The site on the ribosome-binding factor RbfA from Actinomycetota poses a problem of mixed chemistry. Arginines and glutamates lie close to nonpolar side chains on a largely helical surface, so a binder has to accommodate both charges alongside a greasy patch.

Target sequence: MASSRMRRVDEAIREVAADTITKQIKDPRVGFVTVTDVQTTPDLSSARVHVSIFAAPSGPDECLEALNSAHGVVQRELARQLRMKRTPTVEFVIDTTPATAARLEEILEQVDLLDEADPE

Starting nanobody: QVQLVESGGGSVQAGGSLRLSCAASGNTDRIYAMGWFRQAPGKEREGVAALDLLSDSTYYADSVKGRFTVSLDNAKNTVYLQMNSLKPEDTALYYCAASNMIIKDGFLSPSKYNYWGQGTQVTVSA

Folding the sequences together gives this model.
Amino acid sequence: MASSRMRRVDEAIREVAADTITKQIKDPRVGFVTVTDVQTTPDLSSARVHVSIFAAPSGPDECLEALNSAHGVVQRELARQLRMKRTPTVEFVIDTTPATAARLEEILEQVDLLDEADPE
Amino acid sequence: QVQLVESGGGSVQAGGSLRLSCAASGNTDRIYAMGWFRQAPGKEREGVAALDLLSDSTYYADSVKGRFTVSLDNAKNTVYLQMNSLKPEDTALYYCAASNMIIKDGFLSPSKYNYWGQGTQVTVSA
Repeated sequence: MASSRMRRVDEAIREVAADTITKQIKDPRVGFVTVTDVQTTPDLSSARVHVSIFAAPSGPDECLEALNSAHGVVQRELARQLRMKRTPTVEFVIDTTPATAARLEEILEQVDLLDEADPE
Repeated sequence: QVQLVESGGGSVQAGGSLRLSCAASGNTDRIYAMGWFRQAPGKEREGVAALDLLSDSTYYADSVKGRFTVSLDNAKNTVYLQMNSLKPEDTALYYCAASNMIIKDGFLSPSKYNYWGQGTQVTVSA
């Protein structure tokens, strides 16, 4: 459940992570990365950082691997800048929201074709 | 855009109490600190109390420690300043302030705050 405080924590982590990726992660596999969402546990033990990856030279999976191998850099900056009671462990995941929506739409179309038509 | 509206000011005799309120509205998800500042006639604006909205840490000027308490009601996006054992030297215009900057040090420094209310007068008579 996202409280007002947790929304602020998520936004602060988003800002620090985005800046750190841009300024401090120099791995050549990293393309254009946008942090789209952060979900931090209320006890501050972990933060899942969702990213959209564009124009990655070796593809989005290699970019994601590079980001996750550098999670310590991001965690150090979080500790340095935010002064929270705990520094969460950071995991980067690819934002699948647009892909998930498209996949659900395809599934619904398949059901309509096989079982019944739903005129819209 | 963030708007801050203070209330709760007034006149009270020394030893009395007042509770100031500051309601924040607008895009408040990027507000990482809120604080109370005061300015007496002929003096510079000074920090009174502040709340780090990321860590829940509180900060107080030495002159108000033990007498004033800052707190937050997340549901209402409202910060409060409970002022007890008021003294005539507490007489001032009190400002609510908010920061969209991540503050590391100097939570009572006015330069760290970029949104300000119009202020509410507190007058403490002897």

All structures and outcomes here are computed predictions, and none is an experimental measurement. Numbering is sequential along each chain, without an antibody scheme.

At the start, the binder's CDR1 meets the target's Arg7, Arg8, Glu11, Ala12 and Glu15. CDR2 reaches from Arg5 to Ala12, and CDR3 lies along Gln81 to Arg83. Each design is built on the incumbent, the best so far.

## Design 1: L54I

With L54I in CDR2, binding is predicted to be better. The leucine rests on the target's Arg8, Val9 and Ala12, whereas isoleucine joins Ala12 to Leu82 and Met84. The binder's Ser55 and Ile103 also pick up target Arg83, though its Tyr32 stops packing on Glu15. The more nonpolar setting may explain the gain, and this design becomes the incumbent.

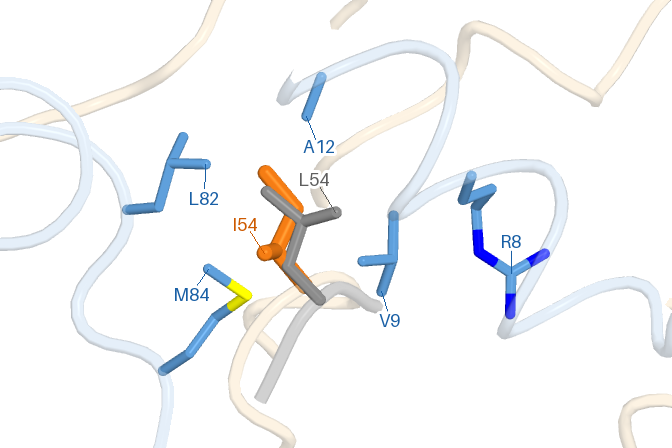
L54I beside target Arg8, Val9, Ala12, Leu82 and Met84, with the old side chain gray, the new one orange and the target's residues blue. The close-ups each come from a single predicted structure, whose polar contacts are dashed; the text goes by what most predictions agree on, which may be fewer bonds.

## Design 2: R30D, L53Y, I102R

Prediction places R30D, L53Y and I102R together far below the incumbent, with no reliable binding mode. An acid replaces the arginine paired with target Glu15, a ring replaces the leucine against Arg8, and a charge replaces the isoleucine on Ala12 and Leu82. Any of these could be responsible.

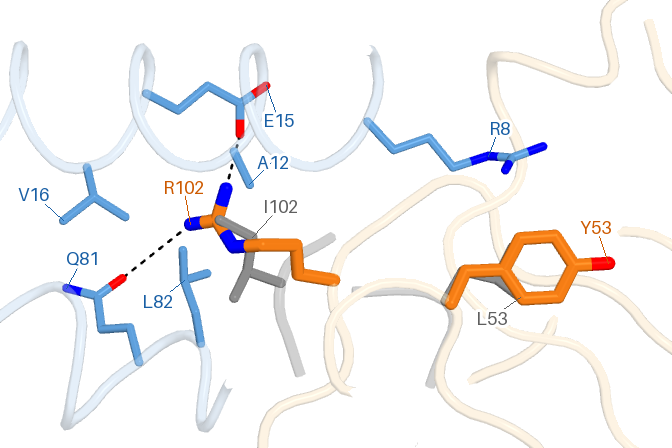
I102R and L53Y with target Arg8, Ala12, Glu15 and Leu82.

## Design 3: R30S, D56G

Following R30S and D56G, the complex shows severely impaired predicted binding, and its arrangement is uncertain. The swaps remove salt bridges to the target's Glu15 and Arg5, respectively. Losing both probably costs too much, though their shares cannot be separated.

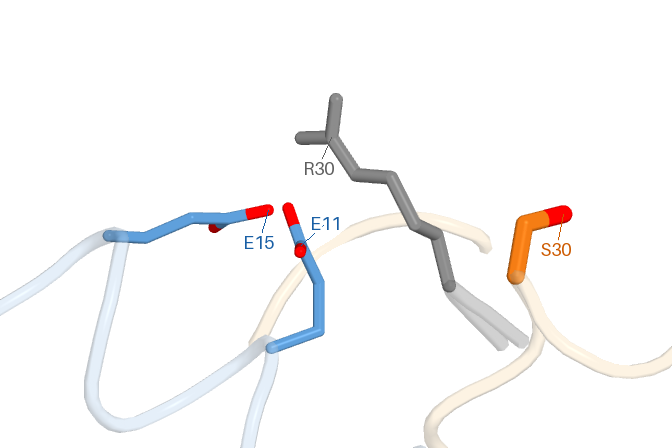
R30S with target Glu11 and Glu15.

## Design 4: F107R

If F107R is made in CDR3, binding is likely to be comparable. Phenylalanine only grazes the target's Arg83, and arginine finds no lasting partner. The binder's Ile103 loses its backbone hydrogen bond to Arg83 at no evident cost. The incumbent stays.

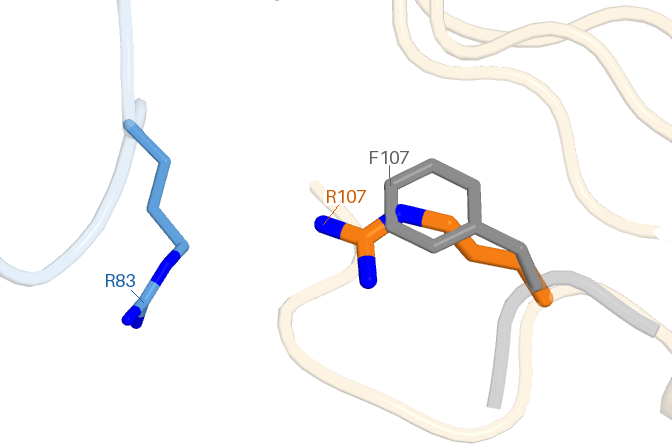
F107R with target Arg83.

## Design 5: D29G, R30N

D29G with R30N ranks far below the incumbent in prediction and cannot be placed reliably on the target. The binder's Asp29 and Arg30 pair with target Arg7 and Glu15. Neutral replacements erase this complementary pattern in CDR1, a plausible cause of the drop.

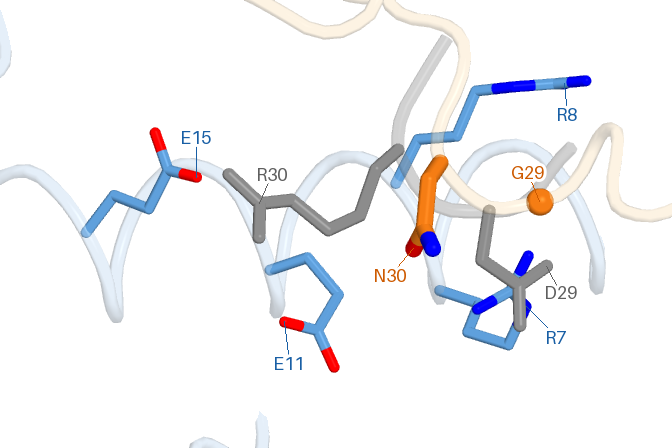
D29G and R30N with target Arg7, Arg8, Glu11 and Glu15.

## Design 6: R30S, M101K, K104R

After R30S, M101K and K104R, modelled binding is impaired. Ser30 gives up the salt bridge to target Glu15, and position 101 makes no lasting contact either way. In CDR3, Arg104 takes over Glu15 and hydrogen-bonds to Gln81, but the binder's Asn74 and Ile103 lose hydrogen bonds to Arg8 and Arg83. The relocated bridge apparently cannot offset the losses.

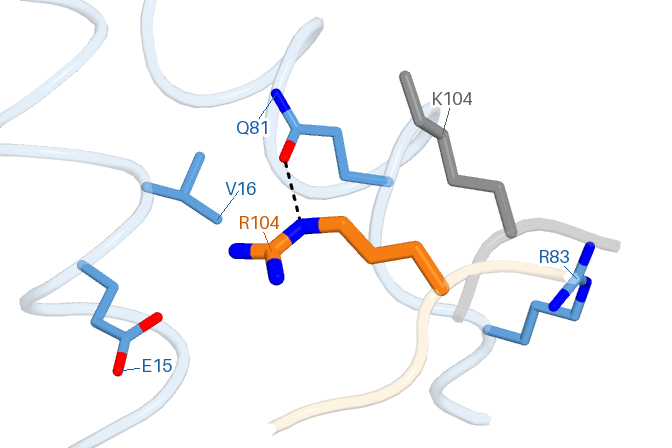
K104R with target Glu15, Val16, Gln81 and Arg83.

## Design 7: T28Q

With T28Q in CDR1, binding is expected to be comparable. Both side chains merely brush the target's Arg8, so the extra length seems to add little. The binder's framework Asn74 loses its hydrogen bond to Arg8 without a clear penalty. The swap is not kept.

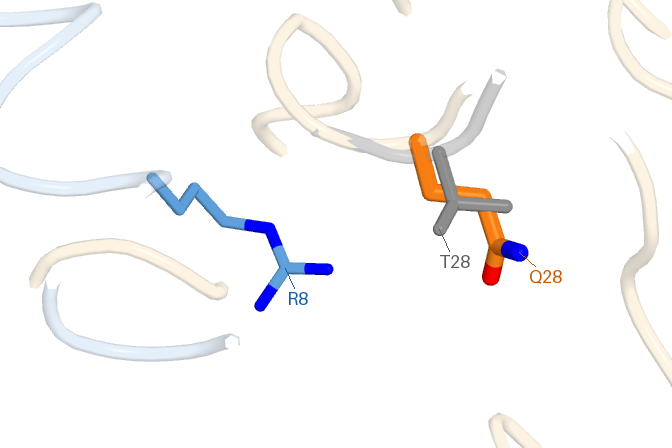
T28Q with target Arg8.

## Design 8: D29E, I54W, I102V

Prediction puts D29E, I54W and I102V far below the incumbent, without a dependable complex. Glu29 keeps the charge that pairs with target Arg7 but lengthens its reach. The two isoleucines share target Ala12 and Leu82, so enlarging one and shortening the other may spoil their joint fit.

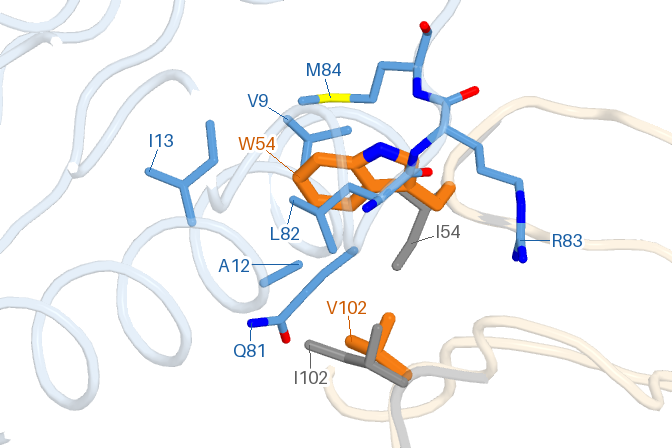
I54W and I102V, laid onto the earlier design's pose, with target Val9, Ala12, Leu82 and Met84.

## Design 9: Y32M, Y59F, I102Y

Following Y32M, Y59F and I102Y, predicted binding is greatly impaired and no convincing placement emerges. Met32 removes a ring from target Ala12 and a hydrogen bond to Glu15, while Tyr102 may crowd Ala12 and Leu82. The binder's Tyr59 only skims Arg83, making it a less likely cause.

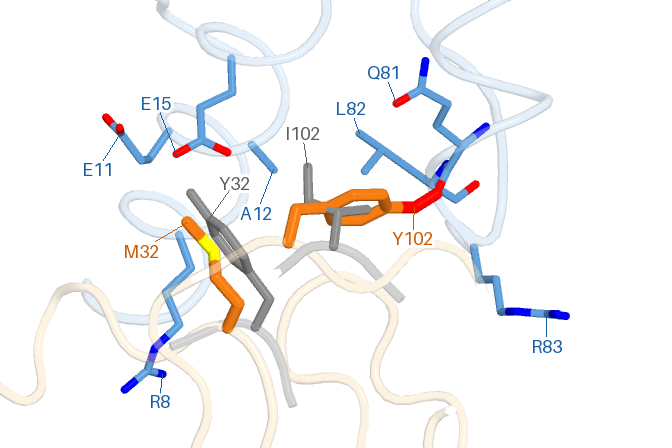
I102Y and Y32M with target Ala12, Glu15 and Leu82.

## Design 10: I31V, D56E, M101K

If I31V, D56E and M101K are made, binding is likely to be better. Val31 forms a backbone hydrogen bond to target Arg8, which isoleucine only grazes. Glu56 keeps the salt bridge to Arg5 and, being longer, also packs against it. Lys101 has no lasting contact, and the binder's Tyr32 regains its packing on Glu15. No swap can be credited alone, and all three enter the incumbent.

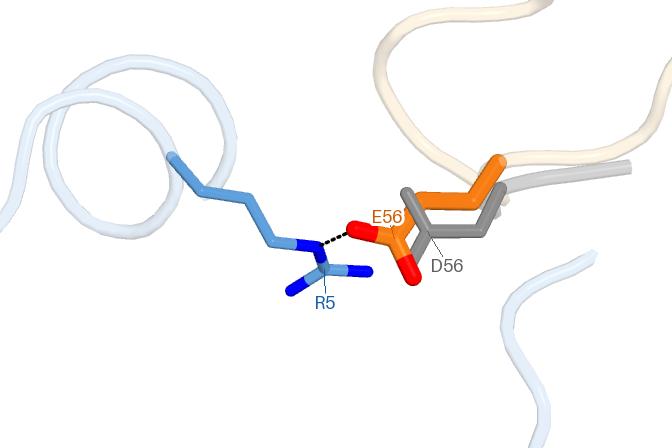
D56E with target Arg5.

## Design 11: I102T

I102T alone falls far below the incumbent in prediction. Threonine still touches target Leu82, but the binder's Ile54 shifts from Ala12 and Leu82 to Arg8 and Val9. A smaller, polar residue in CDR3 probably undermines the nonpolar cluster shared with CDR2, and a new backbone hydrogen bond from binder Thr28 to Arg8 does not compensate.

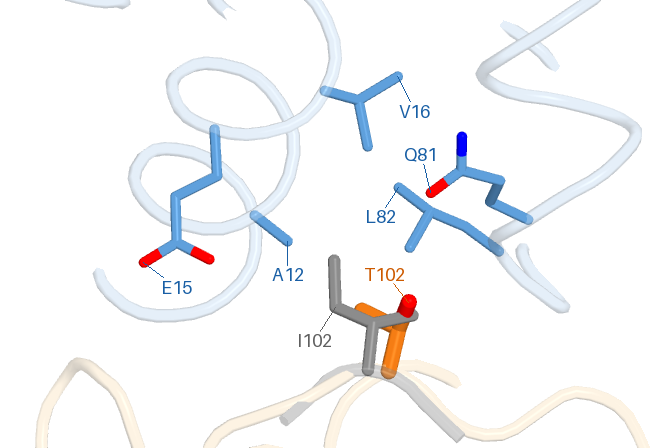
I102T with target Ala12, Val16, Gln81 and Leu82.

## Design 12: I54S, E56Y, F107S

After I54S, E56Y and F107S, modelled binding is much poorer, with no trustworthy orientation. Serine offers little to cover target Ala12, Leu82 and Met84, and tyrosine lacks the charge to pair with Arg5. These losses seem likelier causes than removing Phe107's glancing contact with target Arg83.

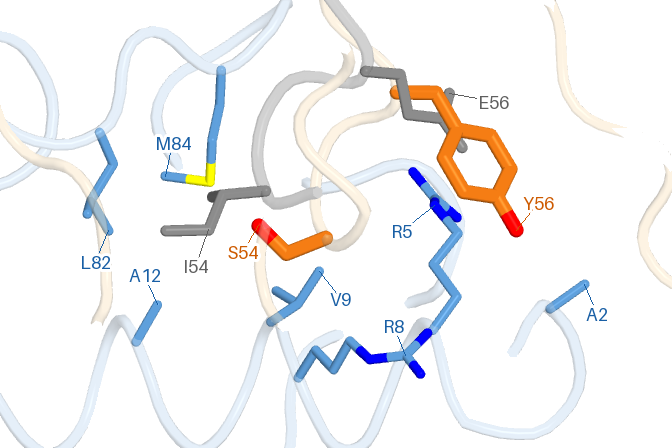
I54S and E56Y with target Arg5, Ala12, Leu82 and Met84.

## Design 13: T28Q, I54E

With T28Q and I54E, binding is expected to be far poorer, and the complex is ill defined. T28Q alone was neutral on an earlier incumbent, which points to Glu54. Burying a carboxylate against the target's Ala12, Leu82 and Met84 would probably be costly.

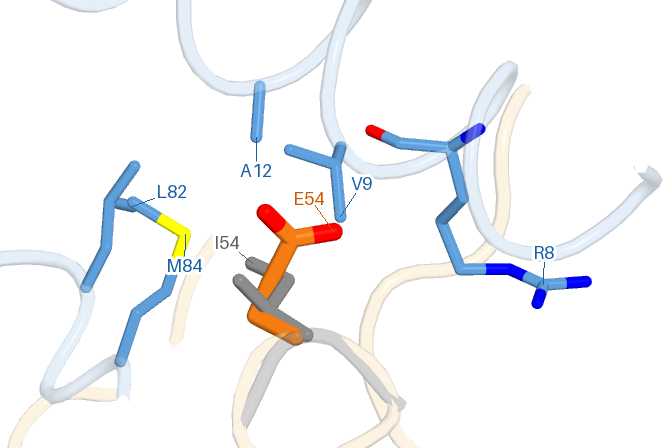
I54E, laid onto the earlier design's pose, with target Ala12, Leu82 and Met84.

## Design 14: V31I, D52N

Prediction places V31I with D52N level with the incumbent, which stays. Position 31 keeps its backbone hydrogen bond to target Arg8, suggesting that either side chain serves. In CDR2, both Asp52 and Asn52 make only slight contact with target Leu82.

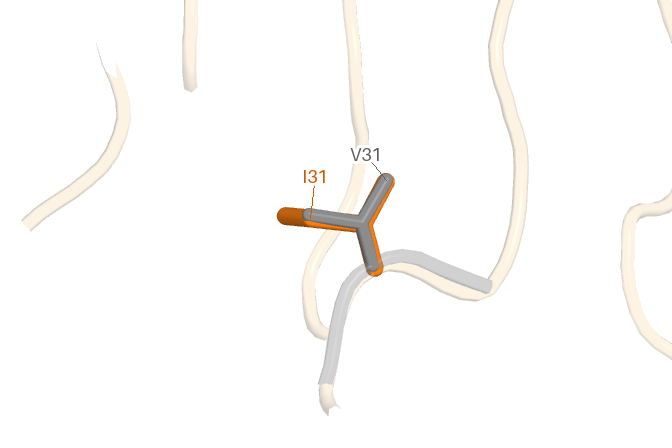
V31I, with no target residue close enough to be drawn.

## Design 15: Y32F, K104T

Following Y32F and K104T, the complex shows improved predicted binding. Phe32 gives up the hydrogen bond to target Glu15 and lies on Arg8, Glu11 and Ala12. Thr104 keeps the backbone hydrogen bond to Arg83, packs on Gln81 and removes a positive charge near Arg80. The binder's Ile102 also reaches Gln81. Reduced repulsion, better packing or both may be at work, and the pair is carried forward.

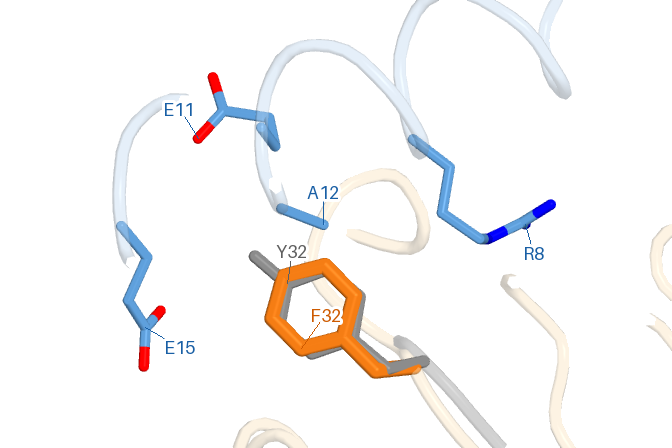
Y32F with target Arg8, Glu11, Ala12 and Glu15.

## Design 16: I54L

If I54L is made, binding is likely to be comparable. Leucine keeps target Ala12 and trades Leu82 and Met84 for Arg8. Isoleucine's earlier advantage therefore seems to depend on the surrounding sequence, in a way the contacts do not explain. The incumbent stays.

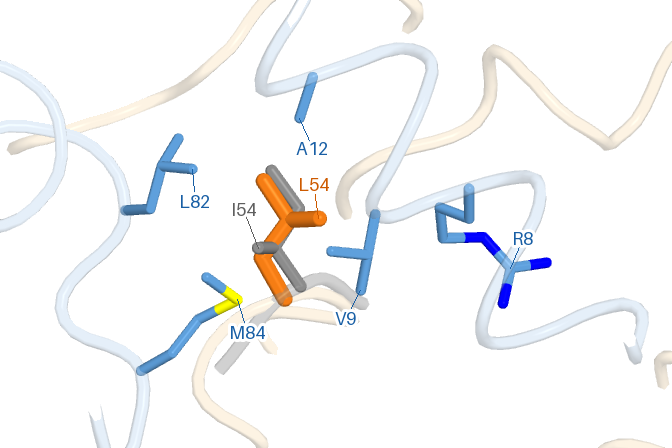
I54L with target Arg8, Val9, Ala12, Leu82 and Met84.

## What the target asks of a binder

The best overall is design 15, carrying I31V, Y32F, L54I, D56E, M101K and K104T. It is predicted to bind far better than the start, with a confidently modelled interface.

Its sequence: QVQLVESGGGSVQAGGSLRLSCAASGNTDRVFAMGWFRQAPGKEREGVAALDLISESTYYADSVKGRFTVSLDNAKNTVYLQMNSLKPEDTALYYCAASNKIITDGFLSPSKYNYWGQGTQVTVSA

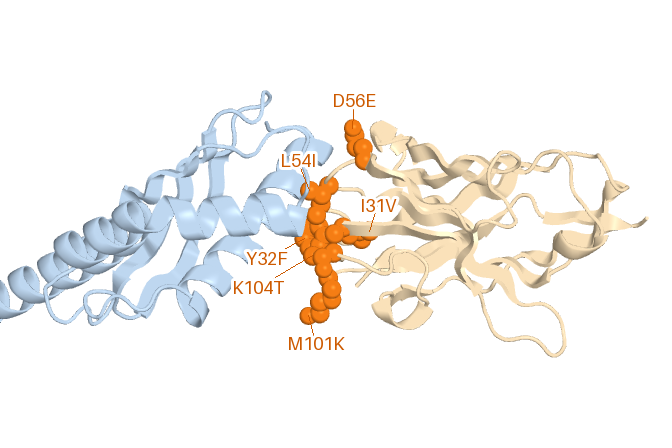
The whole final complex, with the target pale blue, the binder pale orange and side chains that differ from the start as orange spheres.

The predictions favor a nonpolar center over the target's Ala12, Leu82 and Met84. It is built from the binder's Ile102, isoleucine or leucine at 54, and Phe32 alongside. Even threonine at 102 is heavily penalized, and every design with a polar, charged or aromatic residue at 54 or 102 fares badly, although most carry other swaps too.

Around that center, they favor matched charges: binder Asp29 to target Arg7, Arg30 to Glu11 and Glu15, and Glu56 to Arg5. Every design that removes one of these charges ranks lower, though always in combination with other changes. Binder Asp52 also pairs with Arg83 in the final model, but asparagine was tolerated there earlier.

The binder's backbone hydrogen-bonds to target Arg8 from positions 28 and 31, and to Arg83 from 103 and 104, where a small neutral residue at 104 appears suitable. Positions 28, 31 and 107 accept the substitutions tried without clear loss when the center and charge pairs are intact. The predictions argue most strongly against disturbing the nonpolar center or stripping the salt bridges around it.